The starting design is a 63-residue, three-helix minibinder modelled against its target, a pyruvate:ferredoxin oxidoreductase core domain-containing protein from Verrucomicrobiota.

Target sequence: MASTLSAPEVYGPEEGEVLLIGWGSTWGPIREAVDTALKNEQQLSAIHLRHIHPMPDGIDNIIEKFNKSIVIEMNDEGLYGYGQLATLLRARYANPNIHSITKTDGLGYKIREIIAGIENITGQ

Starting design: QNLTERERYYLERDIGLFRELLKEFEGEEKEKIKRNIREYYRDLVDSGIFSQDVYDEIDSFLQ

Here is the predicted structure of the unmutated complex.
Amino acid sequence: MASTLSAPEVYGPEEGEVLLIGWGSTWGPIREAVDTALKNEQQLSAIHLRHIHPMPDGIDNIIEKFNKSIVIEMNDEGLYGYGQLATLLRARYANPNIHSITKTDGLGYKIREIIAGIENITGQ
Amino acid sequence: QNLTERERYYLERDIGLFRELLKEFEGEEKEKIKRNIREYYRDLVDSGIFSQDVYDEIDSFLQ
Repeated sequence: MASTLSAPEVYGPEEGEVLLIGWGSTWGPIREAVDTALKNEQQLSAIHLRHIHPMPDGIDNIIEKFNKSIVIEMNDEGLYGYGQLATLLRARYANPNIHSITKTDGLGYKIREIIAGIENITGQ
Repeated sequence: QNLTERERYYLERDIGLFRELLKEFEGEEKEKIKRNIREYYRDLVDSGIFSQDVYDEIDSFLQ
């Protein structure tokens, strides 16, 4: 298990206020959001999971370096506001700083939607 | 069981996710994840998001 799955690499600063966690078709918009934030001298970082089953090791070590982690997903949020990956990460790590943004309209994320979601979760 | 259709749908989603996750672990790590799931669903029931019947189903699954 561990020898076949490496920890995802962090895009952006390796520690700070916010980490975005994506999987599936979310990488493009997430990377653009990070690039935009960095241009504005604001911290934003991201990881992208190529696989969620089996789940890569080392995600908890990455998450611990950020005050909030926000999972960006295209699946519905269920009855309780968490998408599929967010649900798995909270089950695996019991970390209350793991948040969830979901979108079910069949359209890809726009950068503005990601930024608005971050602002809603962080209160900024 | 007196689950709404919506409760049944999302409970089945989560059980499927948890079943696959739990296959990846053994021993103490697996039991820790089970405890995390129980606590998570207890909180959801206590906050009014799910009914007690949902918690009973998750608890039964984790036995």

The binder's first two helices lie against a target helix and its neighboring loops. Binder Arg13 forms a salt bridge with target Asp76 amid several hydrogen bonds. Binder Leu17, Phe18, Leu21 and Ile37 cover target Gln84, Thr87, Leu88 and Ala91, while binder Tyr40, Leu44, Ile49 and Phe50 gather around target Tyr80. All structures and changes in binding described here come from computation rather than measurement.

Q: What does D14N + L17F, both in the binder's first helix, do to the starting design?

A: Computed binding goes down sharply, and the mutant cannot be placed reliably. Binder Asp14 hydrogen-bonds to target Tyr80, and binder Leu17 rests against target Gln84 and Leu88. A neutral amide may accept that bond less well, or the larger ring may crowd the target helix. The starting design remains the running best.

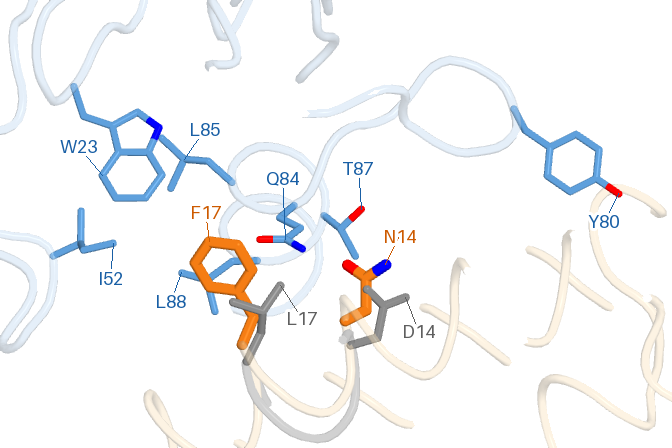
D14N and L17F near target Tyr80, Gln84 and Leu88, with old side chains gray, new ones orange and target residues blue. Throughout, dashed lines are the polar contacts of just the one model drawn; the text goes by what most predictions agree on, which may be fewer bonds.

Q: How does R6N + R13Y + E24F, spread along the same helix, compare?

A: It is predicted to destabilize the complex greatly, with no dependable pose, and is dropped. In the running best, binder Arg6 touches target Leu79, and binder Glu24 meets target Pro54 and the Met55 backbone. Binder Arg13 pairs with target Asp76 and hydrogen-bonds to target Tyr80, Thr87 and two backbone sites. Tyrosine offers neither its charge nor its many donors, a likely part of the loss.

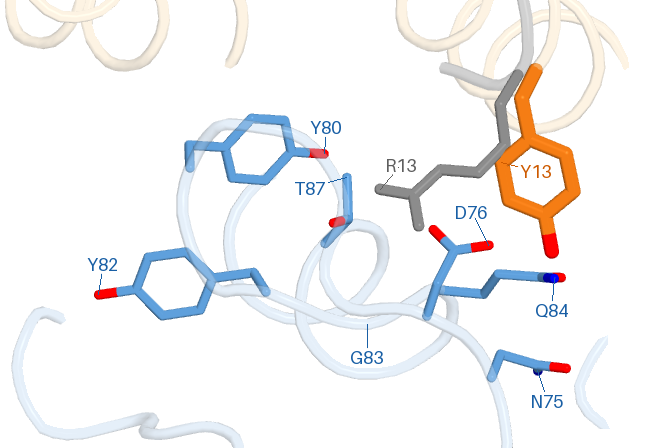
R13Y, laid onto the earlier design's pose, near target Asp76, Tyr80, Tyr82 and Thr87.

Q: What follows from D43E + I49K, in the second helix and the loop after it?

A: Computed binding goes up, and this mutant becomes the running best. The substituted residues do not explain why: position 43 has no lasting target contact either way, and Lys49 gives up the isoleucine's contacts with target Leu79 and Tyr80. The gain may be indirect, as binder Arg6 now pairs with target Glu77, and binder Tyr41 and Val54 reach target Tyr80 and Leu79, respectively.

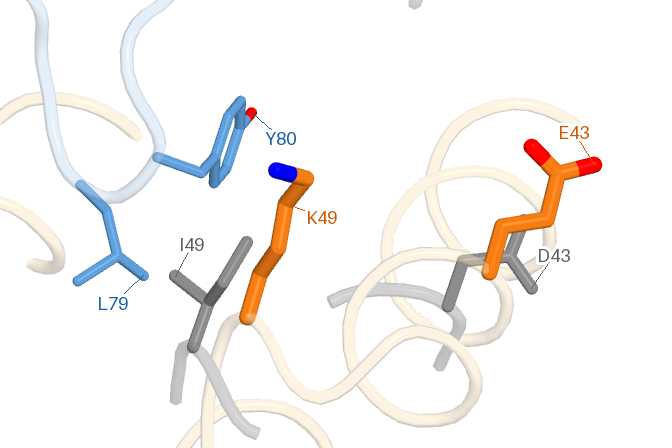
D43E and I49K with target Leu79 and Tyr80.

Q: What happens with I33V + Y40F in the second helix, together with I58L in the third?

A: The substitutions are predicted to stabilize the complex, and all three are carried forward. Binder Phe40 loses the tyrosine's hydrogen bond to target Arg90 but still lies against target Tyr80, Tyr82 and Arg90, and adds Thr87. Binder Val33 leaves target Arg92 and only grazes Ala91, while position 58 stays off the interface. The three contacts just gained disappear, but binder Glu24 and Glu43 form salt bridges with target Arg92 and Arg90, respectively. Removing the hydroxyl may free Arg90 for this charged partner, though no mutant isolates the effect.

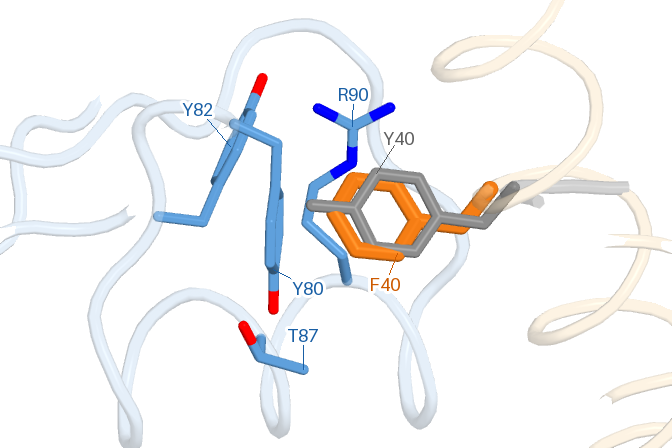
Y40F among target Tyr80, Tyr82, Thr87 and Arg90.

Q: F40Y + E43D + D53E restores two original residues and alters one in the third helix. What results?

A: Computed binding falls steeply, so the running best stands. Binder Tyr40 shifts from target Tyr80 and Tyr82 toward Ala91, and binder Asp43, one carbon shorter than glutamate, loses the salt bridge to target Arg90. Binder Glu24 also loses target Arg92, while binder position 53 makes no steady contact either way. Ring placement and acid reach may both matter.

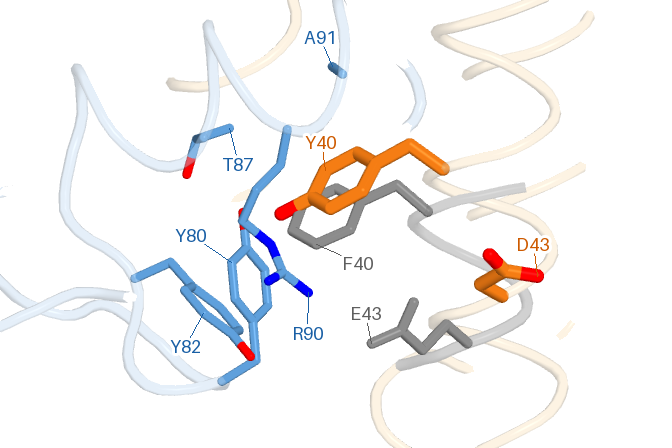
F40Y and E43D near target Tyr80, Tyr82, Arg90 and Ala91.

Q: What is the effect of E43A + L44V, neighbors in the second helix?

A: A large destabilization is predicted, and neither is kept. Alanine cannot pair with target Arg90, and the shorter valine touches target Tyr80 but no longer Tyr82. Binder Lys49, which reaches target Tyr80 in the running best, also lets go. The mutant probably sacrifices both charge pairing and nonpolar cover.

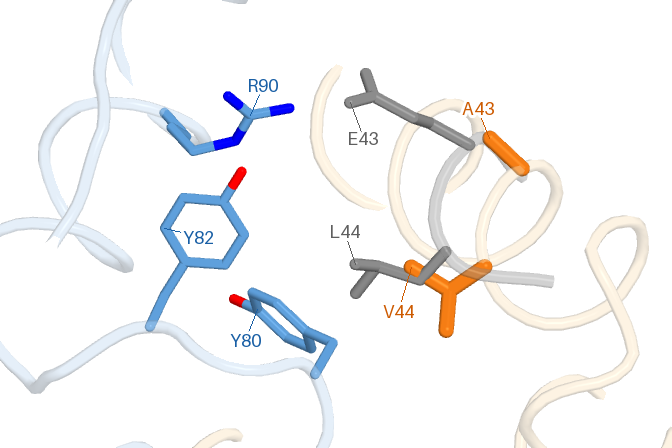
E43A and L44V near target Tyr80, Tyr82 and Arg90.

Q: How does E29G + E39V, which removes two acids from the second helix, fare?

A: Computed binding rises, giving a new running best. Neither position holds a steady target contact before or after, so the cause is unclear. Elsewhere, binder Tyr9 gains a hydrogen bond to target Glu77 and contact with Leu79, and binder Arg13 regains its salt bridge to target Asp76. Binder Asn36 releases target Ala91, and binder Tyr10 leaves target Gly78. The binder may simply be settling differently.

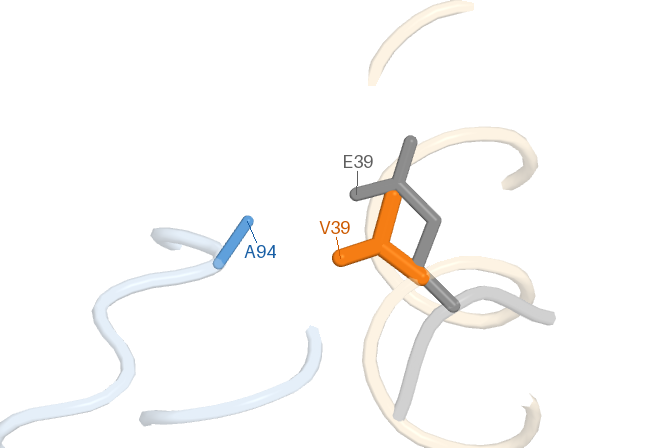
E39V with target Ala94.

Q: What does R13Y + F18K + L21T do along the first helix?

A: The complex is predicted to be far less stable and has no trustworthy pose, so the mutant is discarded. Besides replacing Arg13 and its hydrogen-bond network, it removes binder Phe18 from target Thr87 and Ala91, and binder Leu21 from target Leu88 and Ala91. Charged lysine and small, polar threonine are probably poor covers for this largely nonpolar patch.

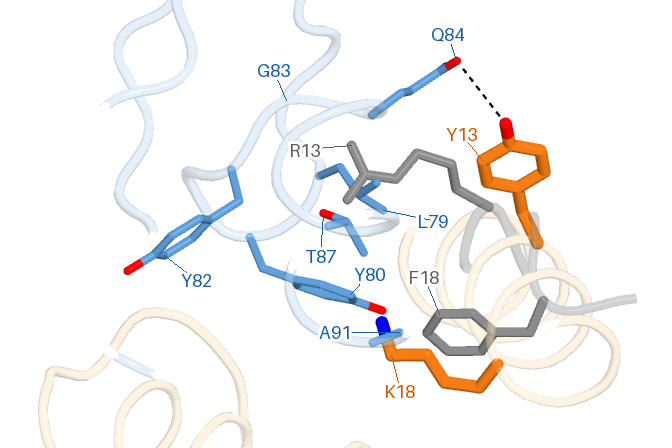
R13Y and F18K near target Tyr80, Tyr82, Thr87 and Ala91.

Q: What comes of L21M + N36L, one in each of the first two helices?

A: Computed binding drops a long way, and the running best is unchanged. Binder Met21 keeps target Leu88 but trades Ala91 for Arg92. Binder Asn36 hydrogen-bonds to the target Arg92 backbone and rests on Ala94, whereas leucine cannot make that bond and only brushes the area. Binder Tyr9 also loses its contacts. Either substitution could be responsible.

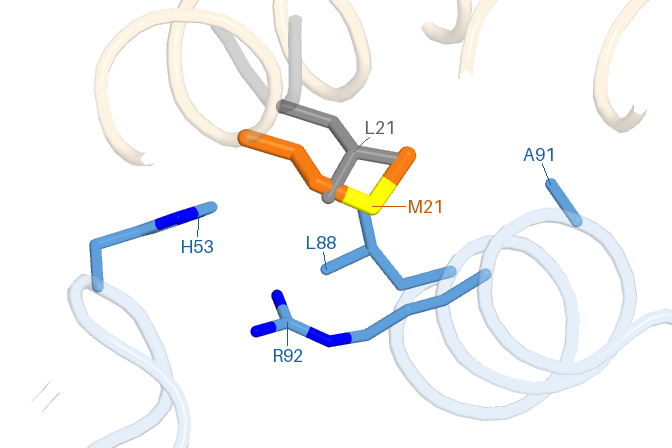
L21M near target Leu88, Ala91 and Arg92.

Q: What about R13K + E43Y + K49I, which changes both main helices and the loop after them?

A: This is predicted to destabilize the complex severely and is not kept. Binder Ile49 recovers contact with target Leu79, but binder Lys13 and Tyr43 only skim target Asp76 and Arg90, their predecessors' salt-bridge partners. Lysine keeps the positive charge, which suggests that arginine's reach and branched set of hydrogen-bond donors matter too.

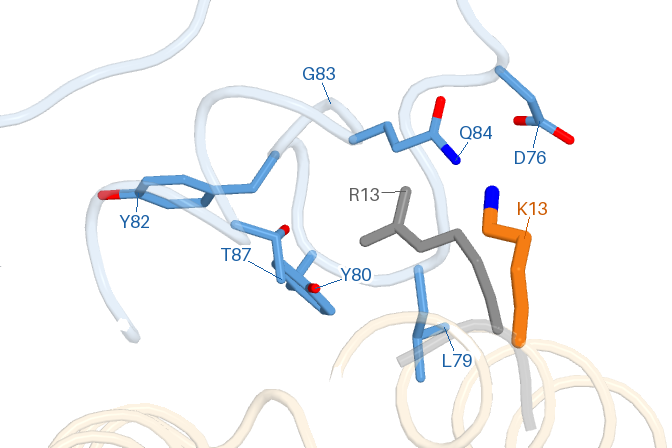
R13K near target Asp76, Tyr80, Tyr82 and Thr87.

Q: How does the first helix respond to Y10M + R13E + F18S?

A: Computed binding goes far down, no reliable pose emerges, and the mutant is set aside. Binder Tyr10 normally lies against target Leu79 and Tyr80, and binder Phe18 against target Thr87 and Ala91. Losing both rings probably strips away nonpolar contact, while glutamate at binder position 13 would be expected to repel target Asp76.

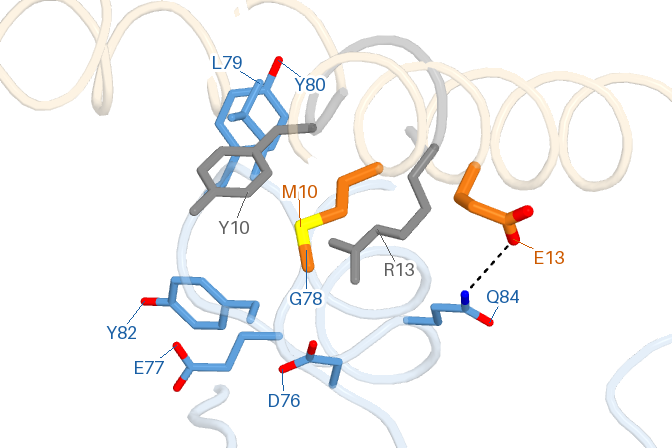
Y10M and R13E near target Asp76, Leu79 and Tyr80.

Q: What does the chemically conservative pair N36Q + I37L do in the second helix?

A: It is predicted to destabilize the complex strongly, so the running best holds. The local contacts do not account for this: binder Gln36 still bonds to the target Arg92 backbone and touches Ala94, and binder Leu37 still meets target Ala91. Binder Glu24 and Phe40 lose target Pro54 and Tyr80, respectively, so the altered shapes may shift the fit.

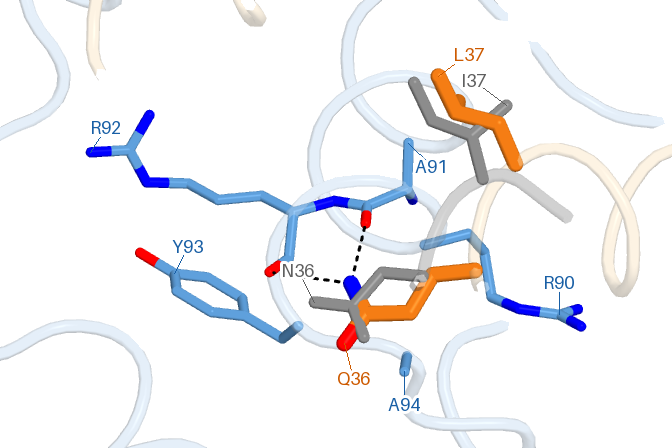
N36Q and I37L near target Ala91, Arg92 and Ala94.

Q: What happens when the pairing is L21M + N36D?

A: A large fall in computed binding rules this mutant out. Binder Met21 again trades target Ala91 for Arg92. Binder Asp36 stays against target Ala94 but loses the backbone hydrogen bond, plausibly because it lacks an amide donor. Since L21M is present in both mutants, neither Leu36 nor Asp36 can be blamed alone.

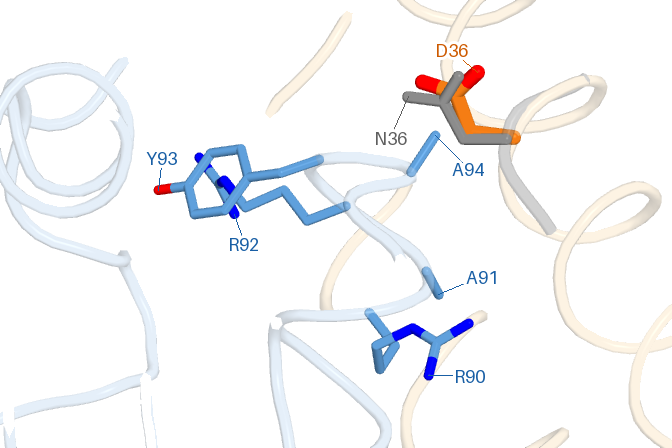
N36D near target Ala91, Arg92 and Ala94.

Q: How does E43D + L44D, two adjacent aspartates in the second helix, compare?

A: The complex is predicted to be much less stable, and both are dropped. Binder Asp43 again falls short of target Arg90. Binder Asp44 touches target Tyr80 but loses Tyr82, as valine did. It also sets a charge against an aromatic surface that probably prefers leucine.

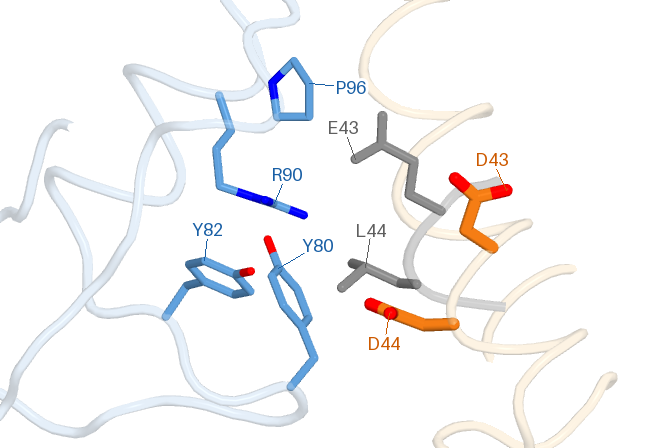
E43D and L44D near target Tyr80, Tyr82 and Arg90.

Q: What follows from F40P + E43S, about a turn apart in that helix?

A: Computed binding goes down heavily, leaving the running best in place. Neither new residue keeps a steady contact, so the ring's hold on target Tyr80, Tyr82, Thr87 and Arg90 vanishes along with the Arg90 salt bridge. Proline may also distort the binder's helix.

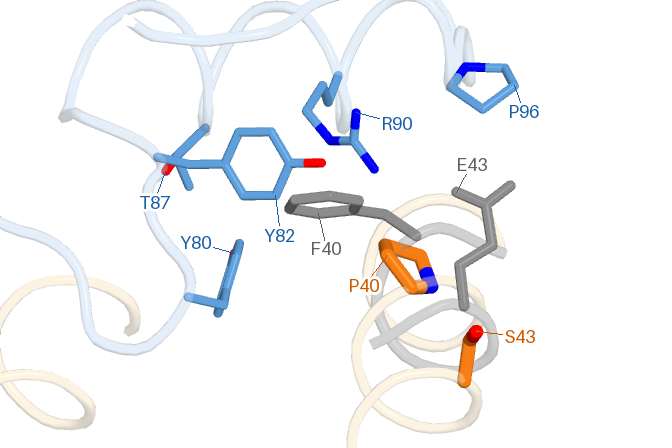
F40P and E43S near target Tyr80, Tyr82, Thr87 and Arg90.

Q: What is the effect of E20H + E24L, toward the end of the first helix?

A: Computed binding goes down, though less steeply, and the pair is not kept. Binder His20 makes fuller contact with target His53 than glutamate does. Binder Leu24, however, gives up a hydrogen bond to target His53 and the salt bridge to Arg92, and only grazes Pro54. The lost polar contacts probably outweigh the added packing.

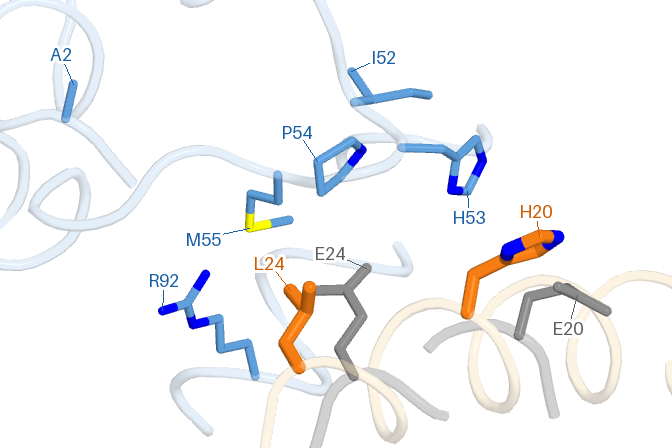
E20H and E24L near target His53, Pro54 and Arg92.

Q: What does R13Q + N36I, one in each main helix, do?

A: It is predicted to destabilize the complex greatly, cannot be placed with confidence, and is dropped. Neutral glutamine cannot form a salt bridge with target Asp76, and isoleucine's side chain cannot hydrogen-bond to the target Arg92 backbone. Either loss may contribute.

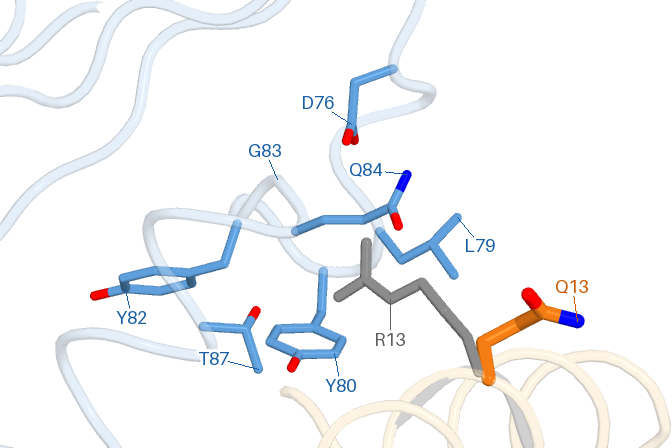
R13Q, laid onto the earlier design's pose, near target Asp76, Tyr80, Tyr82 and Thr87.

The best design overall carries E29G + I33V + E39V + Y40F + D43E + I49K + I58L. Its computed binding is far above that of the start, and its interface is predicted with confidence.

Final design: QNLTERERYYLERDIGLFRELLKEFEGEGKEKVKRNIRVFYRELVDSGKFSQDVYDELDSFLQ

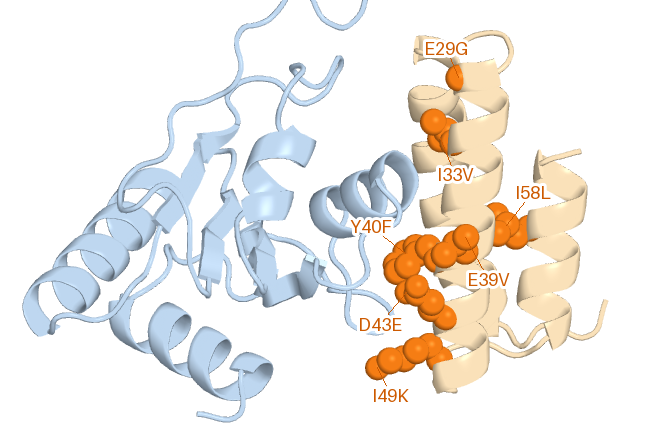
The final complex, with the target pale blue, the binder pale orange and side chains that differ from the start as orange spheres.

The predictions favor a nonpolar center ringed by well-placed polar groups, although every mutant combines substitutions, so individual roles are inferred. Binder Leu17, Phe18, Leu21 and Ile37 cover the target helix around Thr87, Leu88 and Ala91. Binder Tyr10, Phe40, Leu44 and Phe50 surround target Tyr80, to which binder Asp14 hydrogen-bonds.

Among the polar positions, the predictions favor arginine at binder position 13 for target Asp76 and nearby hydrogen-bond partners, and glutamates at binder positions 24 and 43 for target Arg92 and Arg90. Binder Asn36 bonds to the target Arg92 backbone, and binder Tyr9 to target Glu77. They disfavor mutants that replace Arg13 or Asn36, shorten or neutralize Glu43, shrink or charge the nonpolar contacts, or put proline in the second helix. Even conservative substitutions at this interface can accompany large predicted losses.